User: The target is a subunit of the archaeal KEOPS complex, possibly just one domain of it, and the binder is a nanobody.

Target: MGEQEYEVEITHEGEEEVLRKFLAAMPNFGDNGSKIVAEISNNILRIKITAGDIKTIRSLGDKVMVAMAEIEDSL

Starting nanobody: QVQLQESGGGLVQAGGSLKLSCTASGLISSLKTMGWFRQIARKKREFVASIYSLGGGTNYLDSVKGRFIISRDDAKNTLYLQMNSLKPEDTAVYYCAAAREYVLGIGDDGYDYWGQGTQVTVSS

Folding the sequences together gives this model.
């Protein structure tokens, strides 16, 4: 069996200045077993999470969603 | 390709300071994340600090917060790590890293480019 790699993408729309504030306020996530990257373009923040198991993907995805909600409430 | 070269490592007494530099070379249009990792022999690389190109947002390992300051000078293609109040447990090889994307985690998998490392040794 080959190794499995799981990926999820989370997006958030907004003005780029606001999206930069979201990015700067995001906490650190994950460990050396996961990859979390983001981009901002066309008024969309795209966060991509890659990990070797589905539980890690779900846990990190949930943490990102919570962080985004908390940052949005503080703006 | 981007090539990264660290400098500024060395031997320092506990409580002392060092400033690391990392110069980027090659064709570089944008590095959205730059950071520092460190490695003690036979252990996995440990995240130390990172900085984003936009807004200068920074992230730090909890054990170095308040002692280390990451900064970048985009005009010189240079990343810095000011290390103050150094402790013996800070002894490691320090690596400069960079990515074309914003890296949100503490893992090293999101970084595209790596330097060769510079040794920092803190004596008691």
């Amino acid at each position: 069996m080959g190794e499995q790699e799981y990926e999820v993408e989370i997006t958030h729309e907004g003005e780029e200045e606001v999206l930069r504030k979201f990015l700067a306020a995001m906490p650190n996530f994950g460990d050396n077993g996961s990859k979390i990257v983001a981009e901002i373009s066309n008024n969309i923040l795209r966060i991509k999470i890659t990990a070797g198991d589905i539980k890690t993907i779900r846990s990190l995805g949930d943490k990102v969603m919570v962080a985004m909600a908390e940052i949005e409430d503080s703006l | 390709q981007v090539q990264l070269q660290e400098s500024g490592g060395g031997l320092v007494q506990a409580g002392g300071s060092l400033k690391l530099s990392c110069t980027a070379s090659g064709l570089i249009s944008s590095l959205k994340t730059m950071g520092w990792f460190r490695q003690i022999a036979r252990k996995k690389r440990e995240f130390v600090a990172s900085i984003y190109s936009l807004g200068g947002g920074t992230n730090y390992l909890d054990s170095v917060k308040g002692r280390f300051i990451i900064s970048r000078d985009d005009a010189k293609n240079t990343l810095y790590l000011q290390m103050n109040s150094l402790k013996p447990e800070d002894t490691a090889v320090y690596y400069c890293a960079a990515a074309r994307e914003y890296v949100l985690g503490i893992g090293d998998d999101g970084y595209d480019y790596w330097g060769q490392g510079t040794q920092v040794t803190v004596s008691s």

Where is the site?

Expert: It spans a helix (R20, L23, A24), a loop (M26 to S34) and strand residues (K35 to E39, I47). The nanobody meets it mainly through CDR2 and CDR3, numbered sequentially rather than by an antibody scheme. All structures and outcomes here are computed, and none comes from an experiment.

User: In CDR3, the binder's V103 only grazes target I36 and V37, and G105 grazes F29 and I36. What's V103K+G105I likely to do to binding?

Expert: Likely diminish it greatly. The mutant has no reliable predicted placement. Added charge or bulk may disturb CDR3 beside the target strand, but either mutation could be responsible.

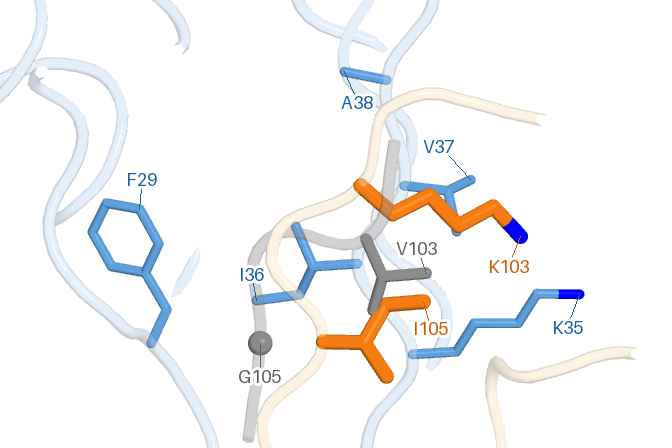
V103K+G105I is overlaid on the earlier pose near target F29, I36 and V37, with old side chains gray, new ones orange and target residues blue. Only one of the repeated predictions is pictured each time, with dashes for its possible hydrogen bonds; the text follows the consensus of the predictions, so the two can differ.

User: Binder L104 nestles among target L23, F29, I36, A38 and I47, while I106 lies along N28, G30 and D31. I'm worried L104F+I106V might wreck binding. Should I be?

Expert: Yes, binding is predicted to worsen sharply, and no trustworthy pose emerges. Phenylalanine may fit leucine's hydrophobic pocket poorly, though the shorter valine could contribute.

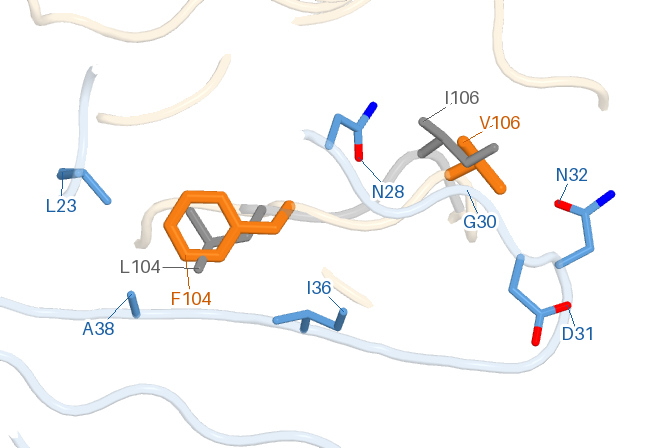
L104F+I106V is shown with target L23, N28, G30 and I36.

User: In CDR2, L54 rests against target R20 and G57 skims A24. Could you tell me how binding shifts, if at all, with L54S+G57A?

Expert: It shifts upward in the prediction. S54 hydrogen-bonds to R20, A57 packs against A24, and the binder's D108 gains a backbone hydrogen bond to target N32. A hydroxyl plausibly suits arginine better than leucine does, while alanine's methyl fills a small gap. This mutant becomes the parent sequence.

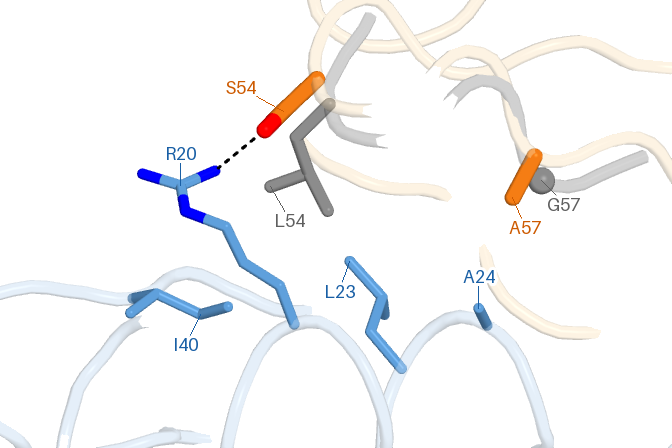
L54S+G57A is shown with target R20 and A24.

User: Binder I106 now contacts target N28 and G30 and pairs backbones with F29, while D109 brushes G33 to K35. Tell me plainly whether I106F+D109N helps or harms.

Expert: It helps predicted binding. F106 keeps the pairing and also packs against F29. N109 rests on K35 and hydrogen-bonds to the N32 and S34 backbone. The ring probably covers the loop better, and the amide can donate hydrogen bonds that aspartate cannot. Both mutations join the parent sequence.

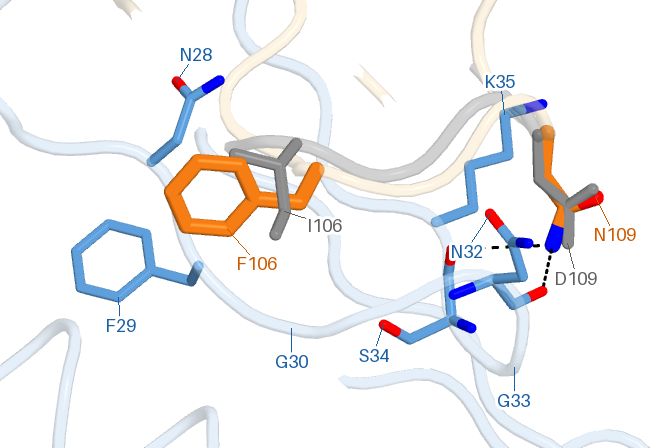
I106F+D109N is shown with target N28, F29, N32, S34 and K35.

User: Binder Y102 hydrogen-bonds to target R20 and contacts L23 and A38. L104 sits among M26, I36, A38 and I47. If we make Y102H+L104M, do we lose affinity?

Expert: Yes, predicted affinity falls. Both positions keep their backbone bonds, and M104 still occupies the pocket, but H102 loses the R20 bond. Histidine's shorter reach or methionine's flexibility could explain the drop.

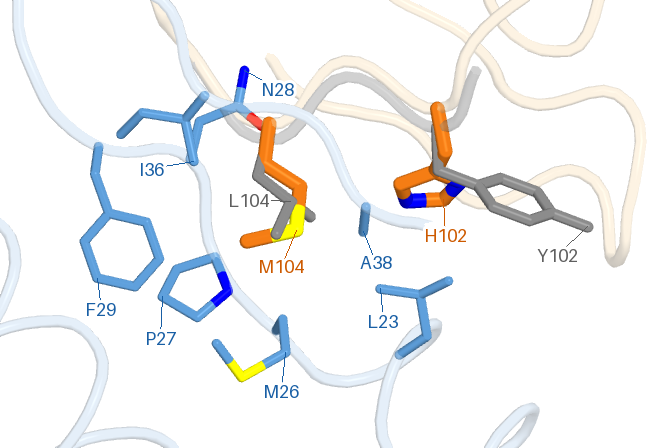
Y102H+L104M is shown with target L23, M26, F29, I36 and A38.

User: Starting again from Y102 on target R20, L23 and A38, and L104 in its pocket, what's Y102Q+L104F likely to do?

Expert: Likely weaken binding severely, with no dependable pose. Both mutants carrying L104F behave this way, which suggests the ring is a poor fit, although losing tyrosine's packing may also matter.

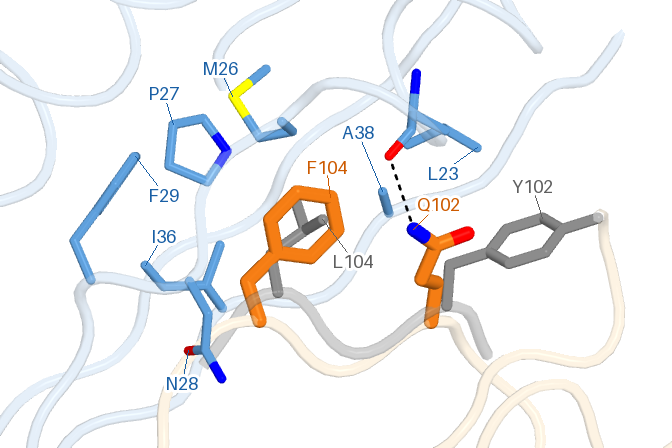
Y102Q+L104F is shown with target L23, M26, I36 and A38.

User: Binder S54 hydrogen-bonds to target R20, and G107 hardly meets D31 and N32. Should I worry about S54E+G107S?

Expert: Yes, binding is predicted to weaken. E54 forms a salt bridge with R20 and S107 bonds to the S34 backbone, yet binder L104 and G105 lose their backbone bonds to F29 and N28. Replacing glycine may strain CDR3 enough to outweigh the additions.

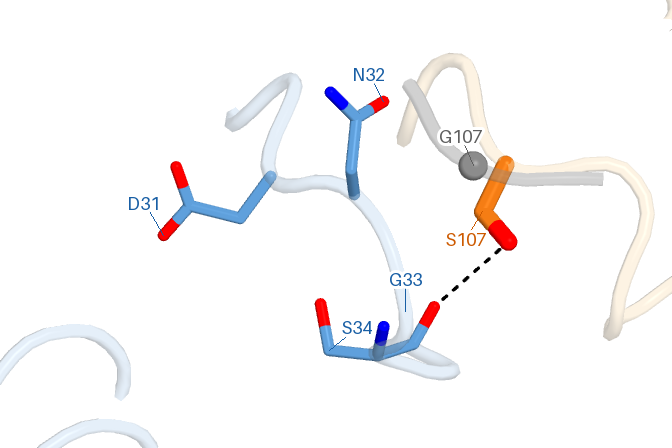
G107S is shown with target D31, N32 and S34.

User: Binder N109 touches target K35 and bonds to the N32 and S34 backbone, and G110 lightly meets K35 and V37. How does binding shift with N109G+G110F?

Expert: It shifts steeply downward in the prediction. F110 reaches K35 and I36, but G109 has no stable contact, and binder F106 loses its hold on F29. The new ring may displace CDR3 just as asparagine's support disappears.

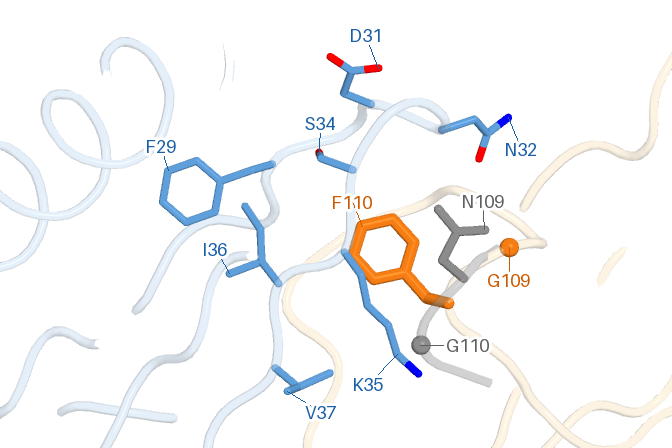
N109G+G110F is shown with target F29, N32, S34, K35 and I36.

User: Binder L104 fills the pocket by target I36 and I47, and F106 covers N28 to G30. Does L104G+F106Y help or harm?

Expert: It harms predicted binding badly, leaving no credible pose. Glycine would empty the pocket, which seems the likelier cause, so this says little about tyrosine at 106.

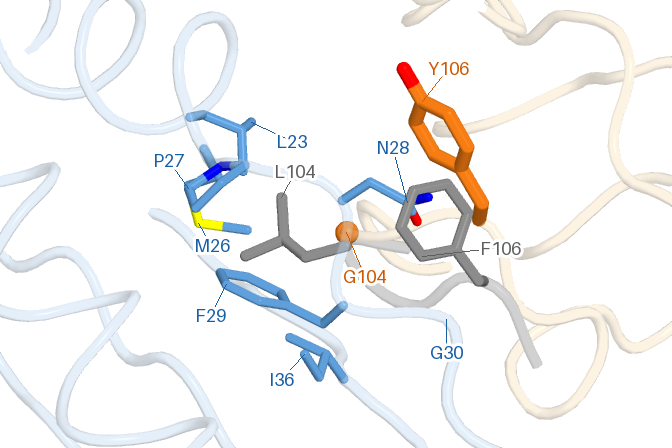
L104G+F106Y is shown with target M26, N28, F29 and I36.

User: Binder Y52 leans on target L23, and L104, besides filling the pocket, pairs backbones with F29 and I36. Does Y52W+L104P cost us affinity?

Expert: Yes, predicted affinity plunges. The pose moves, with W52 against L23 and A24, and P104 against L23, M26 and I36. Position 104 loses both backbone pairings, plausibly in part because proline has no amide hydrogen to donate. Tryptophan's share is unclear.

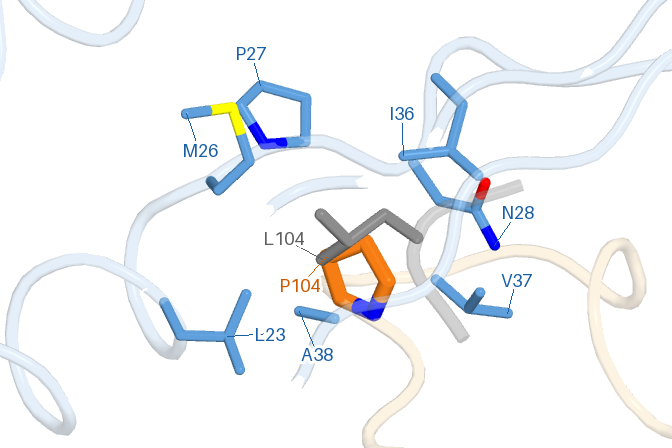
L104P is shown with target L23, M26 and I36.

User: Binder R100 scarcely reaches target E39, while F106 spans N28, F29 and G30. What's R100K+F106M likely to do?

Expert: Likely reduce binding. K100 makes no lasting contact, and M106 keeps the F29 backbone bond but packs only against N28. A flexible chain probably covers this loop less well than a flat ring.

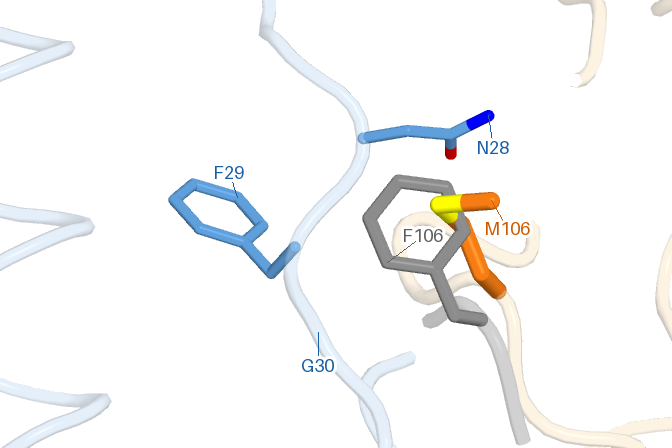
F106M is shown with target N28, F29 and G30.

User: In CDR2, S50 just brushes target N28, and Y52 rests on L23. I'm worried S50R+Y52F might wreck binding. Should I be?

Expert: No, the prediction is that it enhances binding. R50 hydrogen-bonds to N28 and F52 stays on L23, although binder N109 loses its bonds to the target backbone. Arginine's reach may help secure the loop, and packing against leucine should need no hydroxyl. The parent sequence takes both mutations.

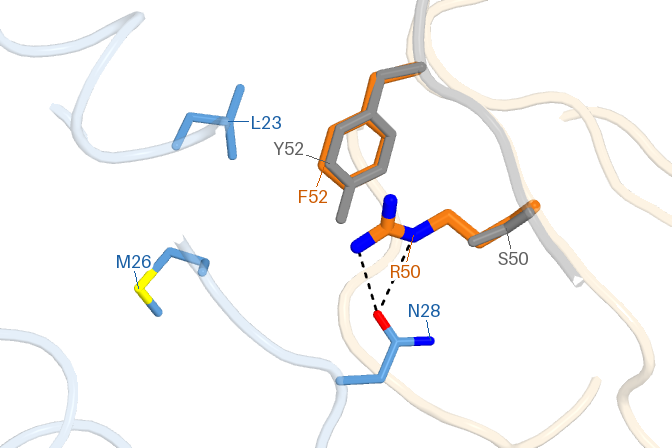
S50R+Y52F is shown with target L23, M26 and N28.

User: Binder R50 bonds to target N28, and E101 lies on V37, near the like-charged E39. How does binding shift with R50N+E101L?

Expert: It shifts downward in the prediction. L101 removes the repulsion and packs against V37 and E39, but N50 hardly reaches N28, and binder G105 loses its backbone pairing with I36. Those losses may outweigh any relief.

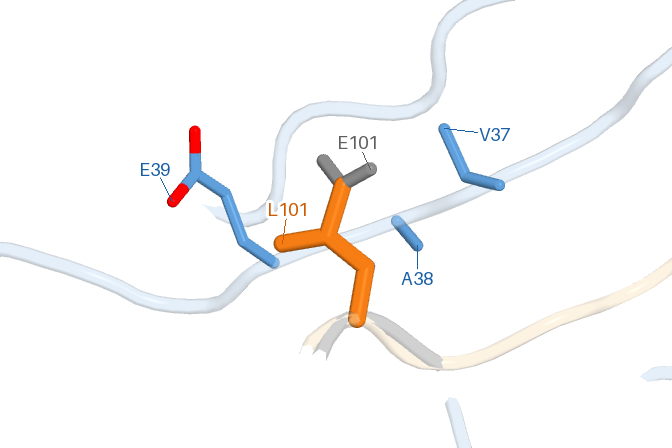
E101L is shown with target V37, A38 and E39.

User: With binder R50 on target N28, and F106 on N28 and F29, tell me plainly whether R50N+F106I helps or harms.

Expert: It harms predicted binding greatly. N50 has no steady contact, I106 contacts N28, G30 and D31 without packing on F29, and the binder's G105 again loses its I36 pairing. Weakening both holds on the same target loop may compound the damage.

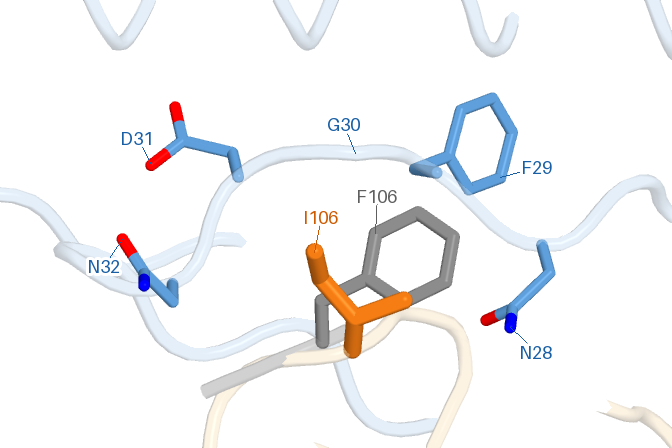
F106I is shown with target N28, F29, G30 and D31.

User: Binder Y102 contacts target R20, L23 and A38, and F106 covers N28 and F29. If we make Y102H+F106G, do we lose affinity?

Expert: Yes, affinity is expected to fall. H102 keeps L23 and A38, adding a bond to the A38 backbone, but again misses R20. G106 retains only the F29 backbone bond. Backbone pairing apparently cannot make up for the lost side-chain contacts.

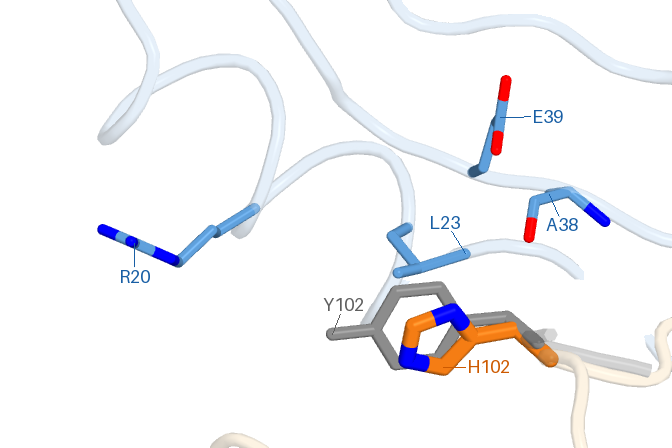
Y102H is shown with target R20, L23 and A38.

User: Binder E101 sits on target V37 near E39, and G105's backbone bonds to N28 and I36. What's E101G+G105I likely to do?

Expert: Likely diminish binding. G101 only skims V37 and A38. I105 keeps the N28 bond and packs against K35 and I36, but the I36 pairing goes, and binder L104 loses I47. A side chain at 105 may prop CDR3 away from the strand.

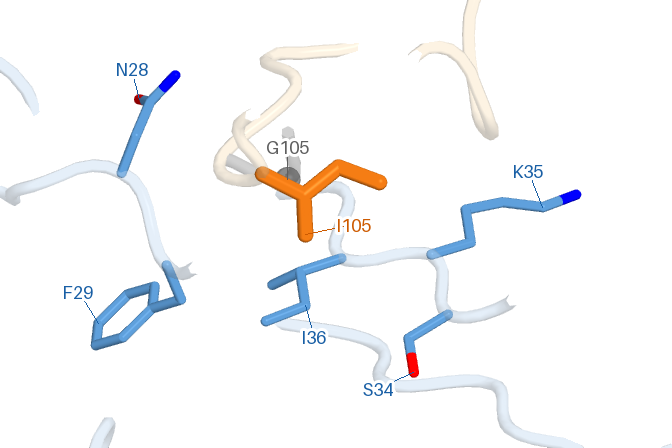
G105I is shown with target N28, K35 and I36.

User: Binder F106 packs against target N28 and F29, and G110 grazes K35 and V37. Should I worry about F106I+G110F?

Expert: Yes, binding is predicted to worsen. F110 contacts K35 and I36, while I106 keeps only N28. The binder's R50, Y102 and G105 lose their bonds to N28, R20 and I36, respectively. As with the earlier G110F mutant, the added bulk may unsettle the other contacts.

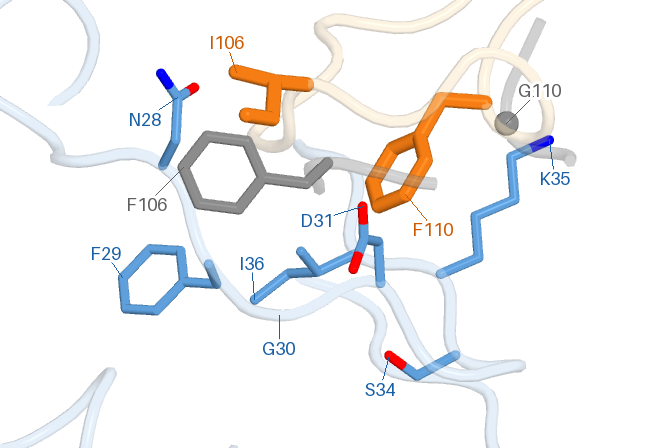
F106I+G110F is shown with target N28, F29, K35 and I36.

User: Binder F52 touches target L23, and L104 packs among M26, F29, I36 and I47. How does binding shift with F52L+L104V?

Expert: It shifts downward in the prediction. L52 keeps L23, but V104 exchanges I47 for V37 and loses the F29 backbone bond, while binder R50 and N59 let go of N28. Valine is probably too short for the pocket, though the smaller residue at 52 may contribute.

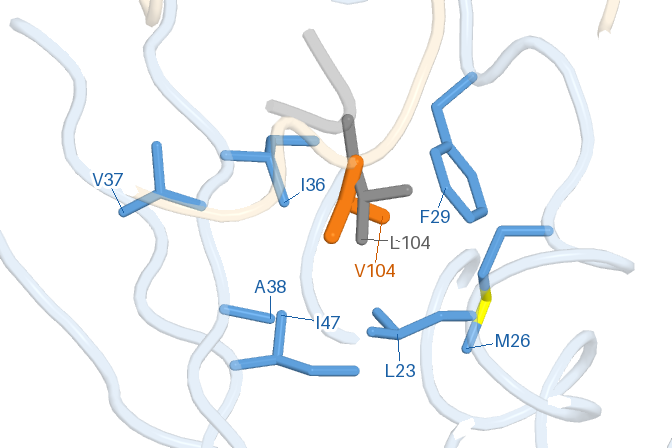
L104V is shown with target M26, F29, I36, V37 and I47.

User: Which design comes out best?

Expert: The one carrying S50R+Y52F+L54S+G57A+I106F+D109N. Its modelled interface is confident, and its predicted binding is far better than the starting nanobody's.

Final sequence: QVQLQESGGGLVQAGGSLKLSCTASGLISSLKTMGWFRQIARKKREFVARIFSSGGATNYLDSVKGRFIISRDDAKNTLYLQMNSLKPEDTAVYYCAAAREYVLGFGDNGYDYWGQGTQVTVSS

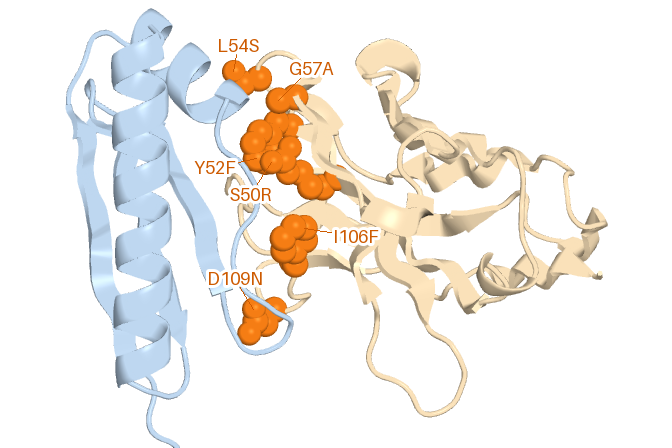
The final complex shows the target in pale blue and the binder in pale orange, with side chains that differ from the start as orange spheres.

User: What does this target want from a binder?

Expert: Mutations come in pairs here, so individual preferences are inferences. The predictions favor a CDR3 whose backbone pairs with target A38, I36 and F29. On the binder, they favor leucine at 104 for the hydrophobic pocket, tyrosine at 102 to span R20, L23 and A38, glycine at 105 for a close approach, and phenylalanine at 106 over N28 and F29. N109 rests on K35, though its hydrogen bonds seem dispensable.

In CDR2, they favor a long hydrogen-bond donor at 50 for target N28, phenylalanine at 52 against L23, a small polar residue at 54 for R20, and alanine at 57 against A24.

They disfavor replacing the binder's L104, especially with phenylalanine, glycine or proline, shortening R50 or Y102, and adding bulk at G105, G107 or G110. Even a new salt bridge or relief from charge repulsion brings no predicted gain in mutants that lose CDR3's central backbone bonds.